# Substitutions in an antibody Fv against glutaredoxin 2

The starting design is an antibody Fv whose heavy chain (HC) and light chain (LC) both rest against glutaredoxin 2 from Gammaproteobacteria. All structures and binding outcomes here are computed predictions, not assay measurements.

Target sequence: MKPAVTLYHRDGCHLCERMLHELCSLRDELGFEIREVDIDEDPALRQRFHAKIPVLAVGEEILCCHFLDERGLRLELAGD

Starting design: VH: QVQLVQSGAEVKKPGASVKVSCKGSGYTFTDHNIHWVRQAPGQRLEWIGEIDPHYGEAYYNQKFKGRVTLTVDISASTAYMELSSLRSEDTAVYYCARLSFPDKRAPGLDVWGQGTLVTVSS VL: DVVMTQSPLSLPVTPGEPASISCRSSQSLVLLNGNNDLNWYLQKPGQSPQLLIYGASNRASGVPDRFSGSGSGTDFTLKISRVEAEDVGVYYCMQNFETPYTFGQGTKVEIK

Backbone model:
Amino acid sequence: MKPAVTLYHRDGCHLCERMLHELCSLRDELGFEIREVDIDEDPALRQRFHAKIPVLAVGEEILCCHFLDERGLRLELAGD
Amino acid sequence: QVQLVQSGAEVKKPGASVKVSCKGSGYTFTDHNIHWVRQAPGQRLEWIGEIDPHYGEAYYNQKFKGRVTLTVDISASTAYMELSSLRSEDTAVYYCARLSFPDKRAPGLDVWGQGTLVTVSS
Amino acid sequence: DVVMTQSPLSLPVTPGEPASISCRSSQSLVLLNGNNDLNWYLQKPGQSPQLLIYGASNRASGVPDRFSGSGSGTDFTLKISRVEAEDVGVYYCMQNFETPYTFGQGTKVEIK
């Protein structure tokens, strides 16, 4: 079963585009699925995340904001 | 040298508005959010809000929403904070500060303006 | 709102001795990667605040190595290994985990 990561983002966010690109480059090596969520489609998400995007979550827990923590992602995905 | 220089002290009457400027120099202005923080006499620091100068999007402490407006003029590398319907309890030093991400790890307000005293008195 | 609570609020120190300031948040500030959205600032008399520590434990540029930050989750500490006269002022912790961002009450460090 492939683990999923969730990328909270919005249109026009350059850091979001960069993080997505980095996740795509790691996807085959680390074996995860990327779920993209546009925060502007949900007022609750906009209120929670507008100052933190891009937000990367593994399951229900936030791993990092703004910039990809590749080391943190590798460690989290290596857990059983 | 990275610098934020604020406009000078203001004395205002209750009910008036004040607009404080914050000019950035020595860096790419649109790369960093500008935060606004105030300090009333003898009180702790209080976050007012922030503005992303690239998109012109502002985010406010709900306590001030409806009375504060944050704007930027990119061509002048200047951020503005306007506070309306002034009350005596708005007497404070108002600071602007630049958000950075040292080592791309965690955010911090690494450069602060000198502060602008706004006094509200009749 | 996340409530930030500092102790002590007043800290008289003898130069050359260590000092320690505690900051506690009403909710956890830690992310899965171990980073904490907590900063420390120093406001010297008559000056603007200056960044000392970001991410709970990282010294900002130009900050002497006698300053160190530690802690995770809800409990954080700023330590000064050997206090110097220039270290006097008010120290604030700040969370930038959840808006509105909030500061502690401040700890006034002064020479006794």
């Amino acid at each position: 079963m492939k683990p999923a990561v969730t990328l909270y983002h919005r249109d026009g966010c350059h850091l979001c585009e960069r993080m997505l690109h980095e996740l795509c480059s790691l996807r085959d090596e680390l074996g995860f699925e990327i779920r993209e969520v546009d925060i502007d489609e949900d007022p609750a998400l906009r209120q929670r995340f507008h100052a933190k995007i891009p937000v990367l979550a593994v399951g229900e827990e936030i791993l990092c904001c703004h910039f990809l923590d590749e080391r943190g992602l590798r460690l989290e995905l290596a857990g059983d | 040298q990275v610098q934020l220089v604020q406009s000078g002290a203001e004395v205002k009457k209750p009910g008036a508005s004040v607009k404080v400027s914050c000019k950035g120099s020595g860096y790419t202005f649109t790369d960093h959010n500008i935060h606004w923080v105030r300090q009333a006499p003898g009180q702790r620091l209080e976050w007012i809000g922030e503005i992303d100068p690239h998109y012109g999007e502002a985010y406010y402490n709900q306590k001030f929403k409806g009375r504060v407006t944050l704007t930027v003029d990119i061509s002048a590398s200047t951020a503005y904070m306007e506070l309306s319907s002034l009350r005596s309890e708005d007497t404070a030093v108002y600071y602007c500060a630049r958000l950075s991400f040292p080592d791309k790890r965690a955010p911090g307000l690494d450069v602060w303006g000198q502060g602008t005293l706004v006094t509200v008195s009749s | 709102d996340v409530v930030m609570t500092q102790s002590p609020l007043s800290l008289p120190v003898t130069p050359g001795e260590p000092a320690s300031i505690s900051c506690r948040s009403s909710q956890s500030l830690v992310l899965l990667n171990g980073n904490n959205d907590l900063n420390w600032y120093l406001q010297k008399p008559g000056q603007s605040p200056q960044l000392l520590i970001y991410g709970a434990s990282n010294r900002a540029s130009g900050v002497p190595d006698r300053f160190s930050g530690s802690g995770s989750g809800t409990d954080f500490t700023l330590k000064i290994s050997r206090v110097e006269a220039e270290d006097v002022g008010v120290y604030y912790c700040m969370q930038n985990f959840e808006t509105p961002y909030t500061f502690g009450q401040g700890t006034k460090v002064e020479i006794k």

Numbering runs sequentially along each chain rather than following an antibody scheme. Binder residues carry HC or LC, and residues without either prefix belong to the target.

In CDR-H2, HC E57 forms a salt bridge with target R10, HC Y55 hydrogen-bonds to the G12 backbone, and HC H54 lies against H14. HC Y59 hydrogen-bonds to R10 and rests on H50. In CDR-H3, HC F101 meets H66 and F67.

In CDR-L1, LC L31, LC L32 and LC N33 line the target strand at E61, I62 and L63. LC D37 forms a salt bridge with K52, which also hydrogen-bonds to the backbones of LC N96 and LC F97 in CDR-L3.

## 1. LC L32S

Does LC L32S reduce predicted binding to the target?

Result: Yes, it reduces it sharply. The CDR-L1 leucine nestles against E61, I62, L63 and E76, while its backbone hydrogen-bonds to that of I62. With serine, the Fv cannot be placed reliably on the target, probably because a small polar group cannot replace that nonpolar surface. The starting design stays.

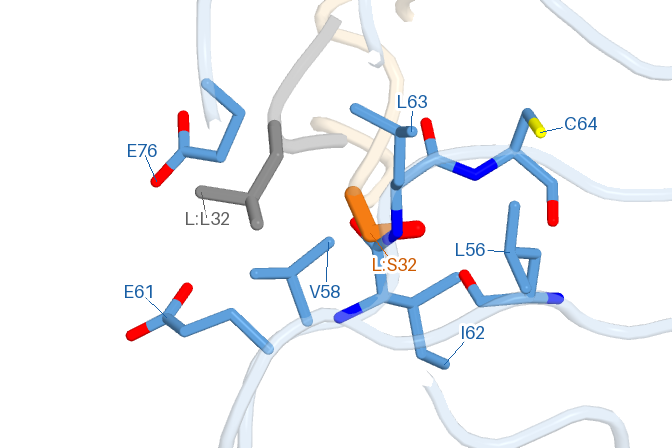
LC L32S is overlaid on the earlier pose near target E61, I62, L63 and E76, with the old side chain gray, the new one orange and target residues blue. In every panel, a dashed line is a polar contact in that particular model; the text goes by what most predictions agree on, which may be fewer bonds.

## 2. LC T99E

Would LC T99E be expected to make binding worse or better?

Result: Better. The CDR-L3 threonine has no lasting contact with the target, whereas glutamate hydrogen-bonds to H50, presumably thanks to its longer reach. HC H54 also gains a hydrogen bond to the G12 backbone. LC T99E is carried forward.

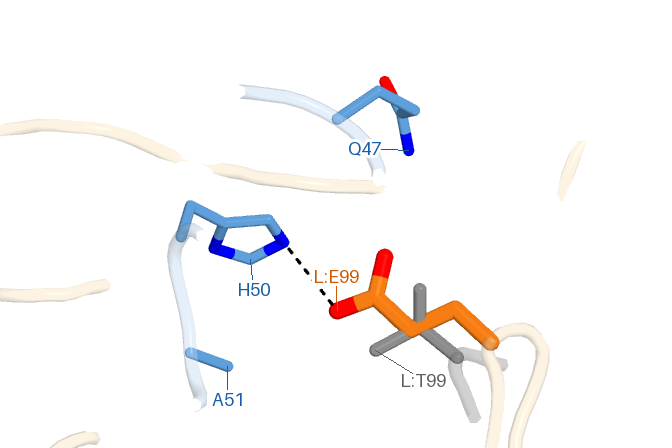
LC T99E is shown with target Q47, H50 and A51.

## 3. HC K104F and LC Y101W

Is the mutant with HC K104F and LC Y101W predicted to strengthen or weaken binding?

Result: Neither; predicted binding stays about the same. The CDR-H3 lysine leans on F67 but sits near the similarly charged R18. Phenylalanine removes that charge yet only grazes F67. In CDR-L3, tryptophan loses tyrosine's faint contact with A51, and elsewhere HC P107 settles against H66. These small changes may cancel, and neither substitution is kept.

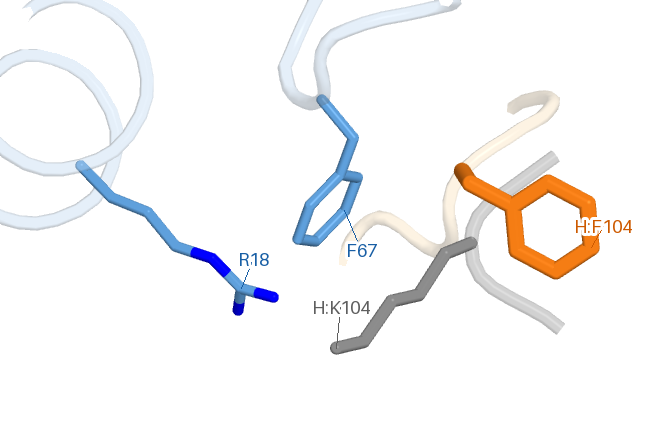
HC K104F is shown with target R18 and F67.

## 4. HC Y59L

Does HC Y59L improve predicted binding?

Result: No, it makes it far worse. The CDR-H2 tyrosine rests on target H50, and the leucine mutant has no dependable binding position. A branched aliphatic group may be a poor replacement for a flat ring against histidine. Tyrosine stays.

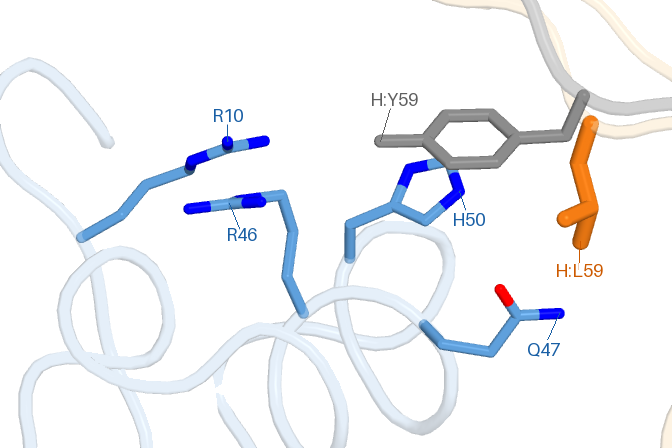
HC Y59L is shown with target R10, R46, Q47 and H50.

## 5. HC Y55D

Does HC Y55D leave modelled binding better or worse than in the best design so far?

Result: Worse. This CDR-H2 tyrosine lies against R10 and hydrogen-bonds to the loop backbone at D11, G12 and C13. Aspartate keeps no stable contact, and HC H54 loses its bond to G12. Although its charge could suit R10, aspartate is probably too short to reach the loop. The mutant is dropped.

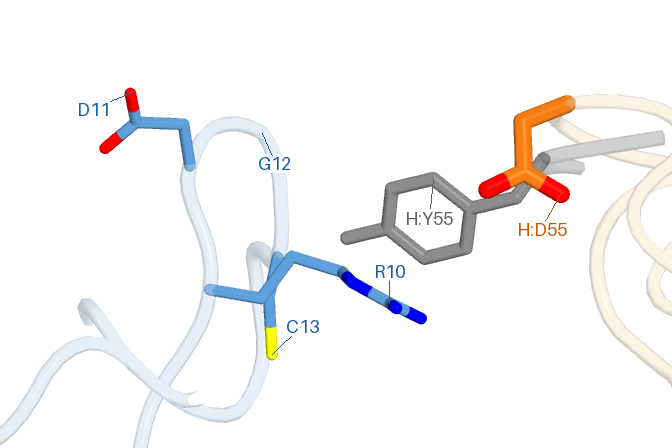
HC Y55D is shown with target R10, D11, G12 and C13.

## 6. LC L32Y

Can LC L32Y be regarded as beneficial for predicted binding?

Result: No, it is strongly detrimental. Leucine fits against E61, L63 and E76, with a backbone bond to I62, while tyrosine leaves the Fv's placement uncertain. Since both serine and tyrosine fare badly, the site seems to need a medium-sized nonpolar side chain. Leucine stays.

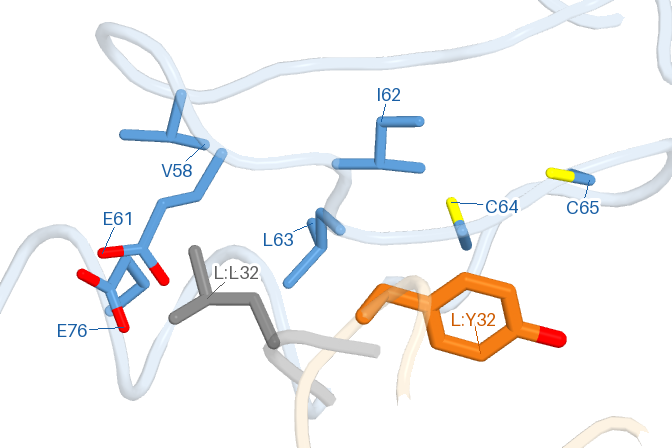
LC L32Y is overlaid on the earlier pose near target E61, I62, L63 and E76.

## 7. HC Y59T

Does HC Y59T reduce computed binding?

Result: Yes, by a large margin. With threonine replacing the ring that rests on H50, no convincing complex emerges. Threonine retains a hydroxyl, but that apparently cannot make up for tyrosine's reach and broad face. The substitution is not kept.

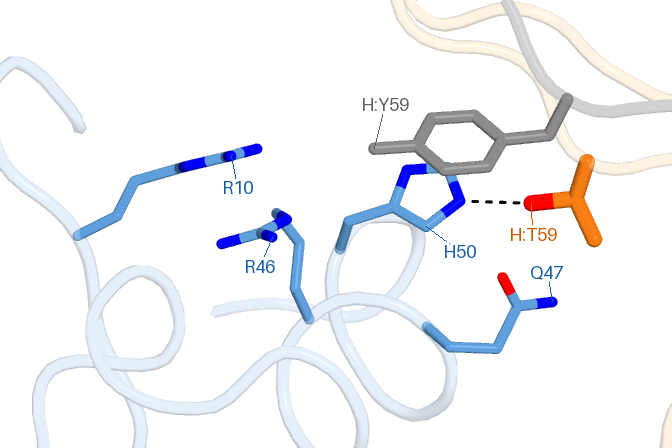
HC Y59T is shown with target R10, R46, Q47 and H50.

## 8. HC Y59Q

Would HC Y59Q be expected to make binding worse or better?

Result: Much worse. Glutamine is longer than threonine and can both donate and accept hydrogen bonds, yet this mutant also lacks a well-defined position on the target. That again suggests the ring against H50 matters. Tyrosine stays.

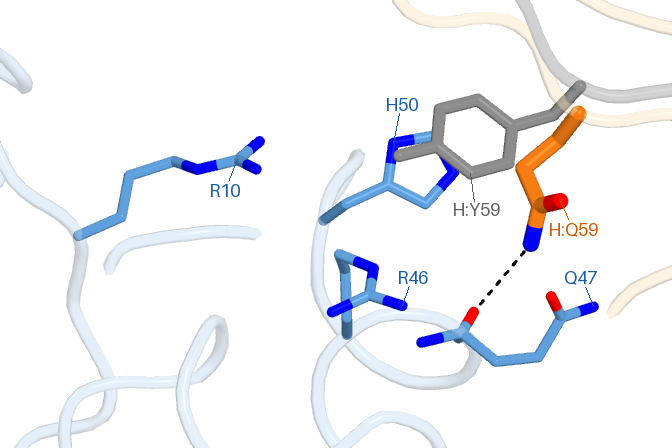
HC Y59Q is shown with target R10, R46, Q47 and H50.

## 9. LC L31P

Is LC L31P predicted to strengthen or weaken binding?

Result: It is predicted to weaken it greatly. This CDR-L1 leucine sits against I62, and the proline mutant yields no trustworthy arrangement. Proline restricts the backbone and lacks an amide hydrogen, so it may distort the loop where it meets the target strand, besides removing leucine's contact. The mutant is dropped.

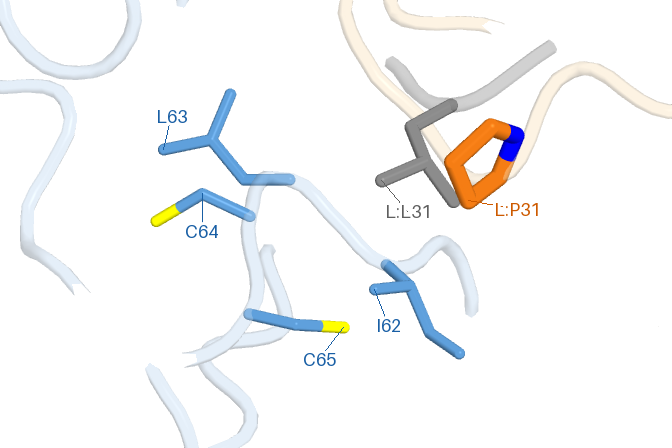
LC L31P is overlaid on the earlier pose near target I62, L63, C64 and C65.

## 10. HC Y55I

Does HC Y55I improve modelled binding?

Result: No, it makes it worse. Isoleucine only brushes R10 and has no hydroxyl to replace tyrosine's bonds to the D11, G12 and C13 backbone. HC H54 also loses its bond to G12. A new hydrogen bond from HC Y59 to R10 apparently does not compensate, and HC Y55 stays.

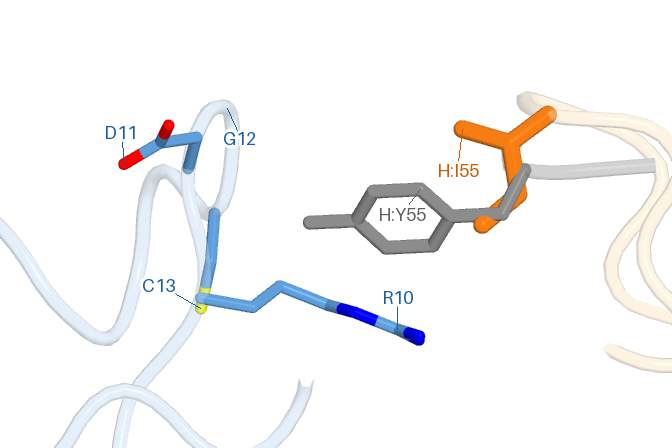
HC Y55I is shown with target R10, D11, G12 and C13.

## 11. HC L99R and HC A106E

Do HC L99R and HC A106E leave predicted binding better or worse than in the best design so far?

Result: Better. Neither original CDR-H3 residue engages the target consistently. The long arginine now hydrogen-bonds to the A51 backbone, and HC P107 comes to rest on H66. The glutamate makes no lasting contact in this mutant. Arginine offers the more visible explanation, but the two effects cannot be separated. Both substitutions are carried forward.

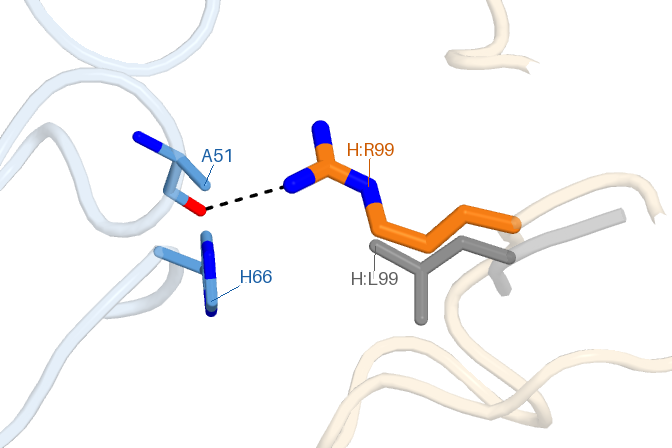
HC L99R is shown with target A51 and H66.

## 12. LC L32S

With CDR-H3 changed, can LC L32S be regarded as beneficial for predicted binding?

Result: No, it is strongly detrimental. Serine keeps the backbone pairing with I62 and adds a hydrogen bond to that backbone. However, leucine's packing against E61, I62, L63 and E76 disappears, and LC N33 loses its backbone pairing with L63. The added bond seems a poor trade for a close nonpolar fit. Leucine stays.

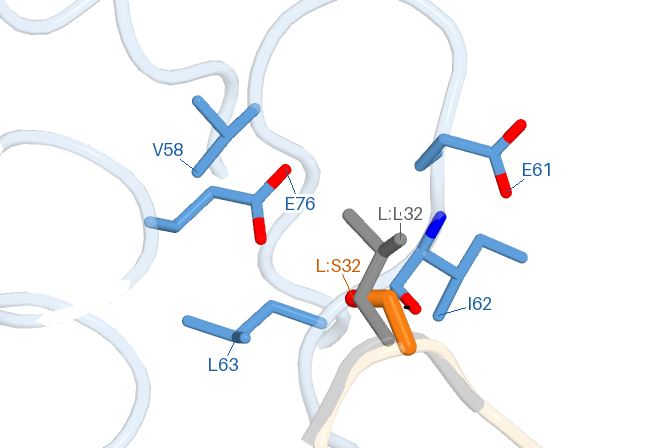
LC L32S is shown with target V58, E61, I62, L63 and E76.

## 13. HC E50N

Does HC E50N reduce predicted binding?

Result: No, it increases it. The CDR-H2 glutamate presses against target H50, while asparagine only skims it. Meanwhile, HC Y59 gains contact with Q47 and LC E99 closes against H50. The benefit may be indirect, with a shorter, neutral side chain letting its neighbors fit better. HC E50N is carried forward.

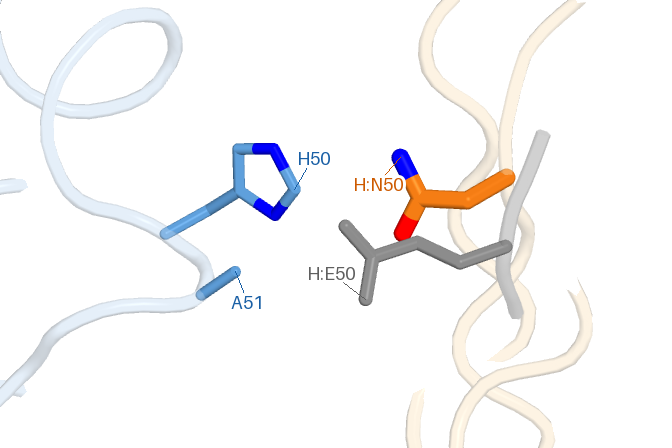
HC E50N is shown with target H50 and A51.

## 14. HC P102N and LC E99K

Would HC P102N with LC E99K be expected to make binding worse or better?

Result: Much worse. The CDR-H3 proline rests on H66, and the CDR-L3 glutamate hydrogen-bonds to Q47 and H50. The double mutant cannot be positioned with confidence. Reversing the charge, loosening CDR-H3, or both could be responsible. Neither substitution is kept.

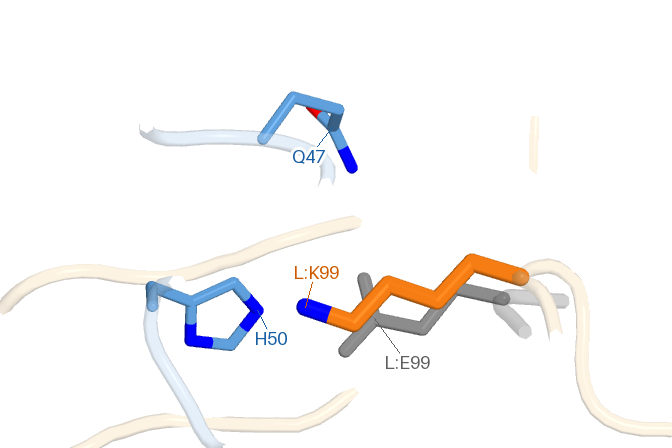
LC E99K is overlaid on the earlier pose near target Q47 and H50.

## 15. LC D37F

Is LC D37F predicted to strengthen or weaken binding?

Result: It is predicted to strengthen it. The CDR-L1 aspartate's salt bridge with K52 gives way to a ring lying against that lysine. LC L31 gains contacts with L63 and C64, while HC K104 loses its contact with F67. Lysine has a long hydrocarbon stem, and covering it may be worth more than a charge pair that competes with water. LC D37F is carried forward.

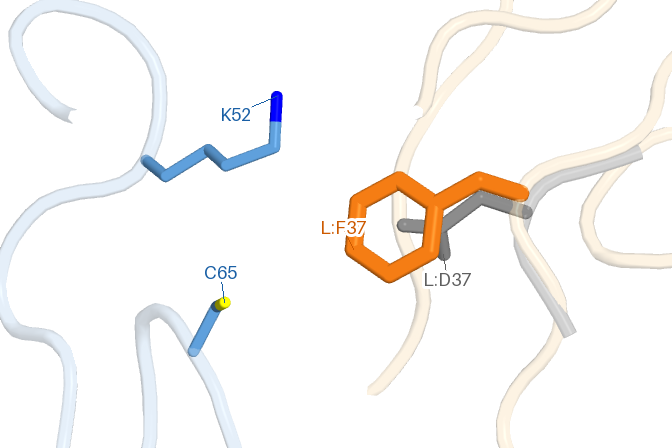
LC D37F is shown with target K52 and C65.

## 16. HC Y55I

Does HC Y55I improve computed binding in this updated design?

Result: No, it makes it worse. Tyrosine's bonds to the D11 and G12 backbone vanish, leaving only a glancing contact with R10. HC K104 regains F67, but HC P102 and HC E106 lose their contacts with H66, and LC F37 no longer rests on K52. These wider losses suggest that the tyrosine helps seat the whole Fv. It stays.

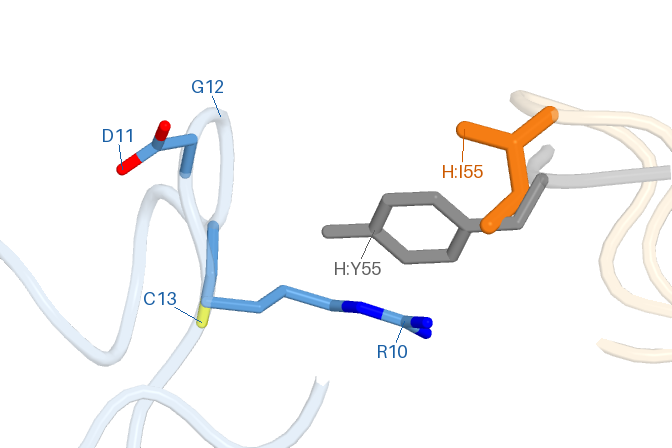
HC Y55I is shown with target R10, D11, G12 and C13.

## 17. HC E57W and LC F97R

Do HC E57W and LC F97R leave modelled binding better or worse than in the best design so far?

Result: Far worse. In CDR-H2, tryptophan removes a negative charge near D40 and lies against R10, but gives up the salt bridge. HC Y55 also loses its contact with R10 and its bond to D11. In CDR-L3, the backbone hydrogen bond to K52 is lost, and arginine merely grazes K52 and I62, perhaps repelled by the lysine. Either substitution could account for the decline, and neither is kept.

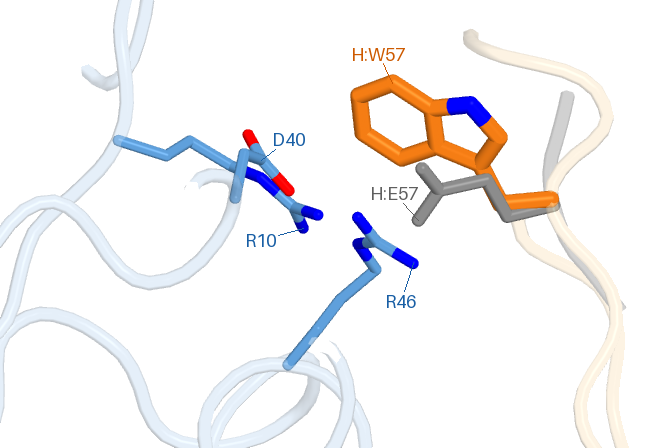
HC E57W is shown with target R10, D40 and R46.

## 18. HC Y59Q

Can HC Y59Q be regarded as beneficial for predicted binding in the current design?

Result: No, it is detrimental. Tyrosine now spans H50 and the helix residues R46 and Q47. Glutamine retains only H50, and LC E99 loses its hydrogen bond to Q47. The penalty is milder than in mutant 8, possibly because contacts gained since then hold the Fv in place. Tyrosine stays.

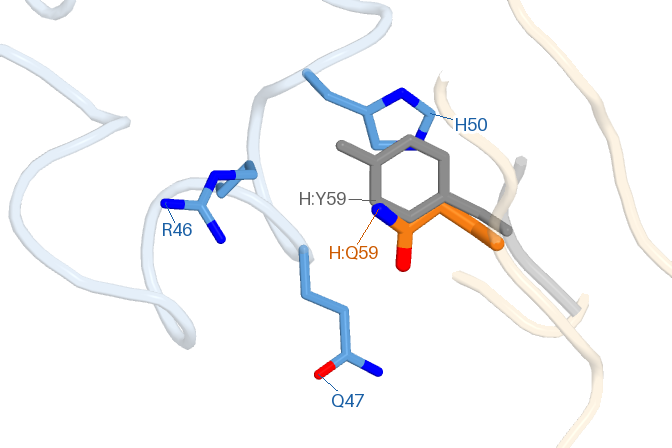
HC Y59Q is shown with target R46, Q47 and H50.

## The final design

The best design overall is mutant 15, which carries HC E50N, HC L99R, HC A106E, LC D37F and LC T99E. It is predicted to bind far better than the starting design, and its interface is modelled with confidence.

Final design: VH: QVQLVQSGAEVKKPGASVKVSCKGSGYTFTDHNIHWVRQAPGQRLEWIGNIDPHYGEAYYNQKFKGRVTLTVDISASTAYMELSSLRSEDTAVYYCARRSFPDKREPGLDVWGQGTLVTVSS VL: DVVMTQSPLSLPVTPGEPASISCRSSQSLVLLNGNNFLNWYLQKPGQSPQLLIYGASNRASGVPDRFSGSGSGTDFTLKISRVEAEDVGVYYCMQNFEEPYTFGQGTKVEIK

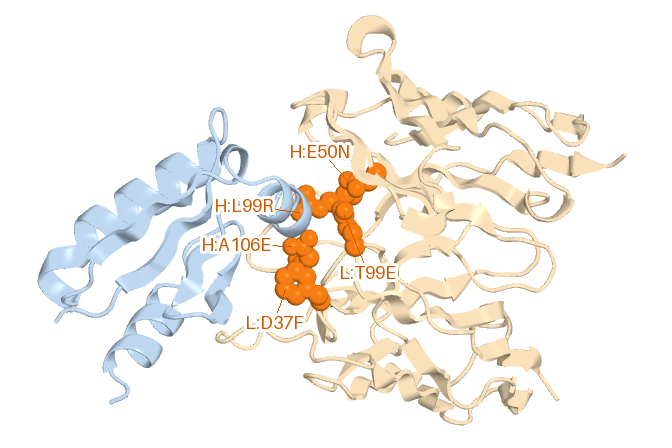
The whole final complex is shown with the target pale blue, the binder pale orange and side chains that differ from the start as orange spheres.

## What this target wants from a binder

Along the target strand from E61 to C64, the predictions favor the nonpolar side chains of LC L31 and LC L32, with LC L32 and LC N33 pairing backbone to backbone with the strand. At K52, they prefer the ring of LC F37 to a salt-bridging aspartate, alongside backbone bonds from CDR-L3.

In CDR-H2, they favor tyrosines: HC Y55 to reach the loop backbone at D11 and G12, and HC Y59 to cover R46, Q47 and H50. Around target H50, they prefer the small, neutral HC N50 and the longer hydrogen-bond acceptor LC E99. HC R99 and HC E106, which between them bond to A51 and H66 in the final design, are supported only as a pair.

The predictions argue against shrinking or enlarging LC L32, replacing LC L31 with proline, or exchanging either tyrosine for a nonaromatic residue. They also disfavor HC P102N with LC E99K, and HC E57W with LC F97R, although the cost within each pair remains unassigned.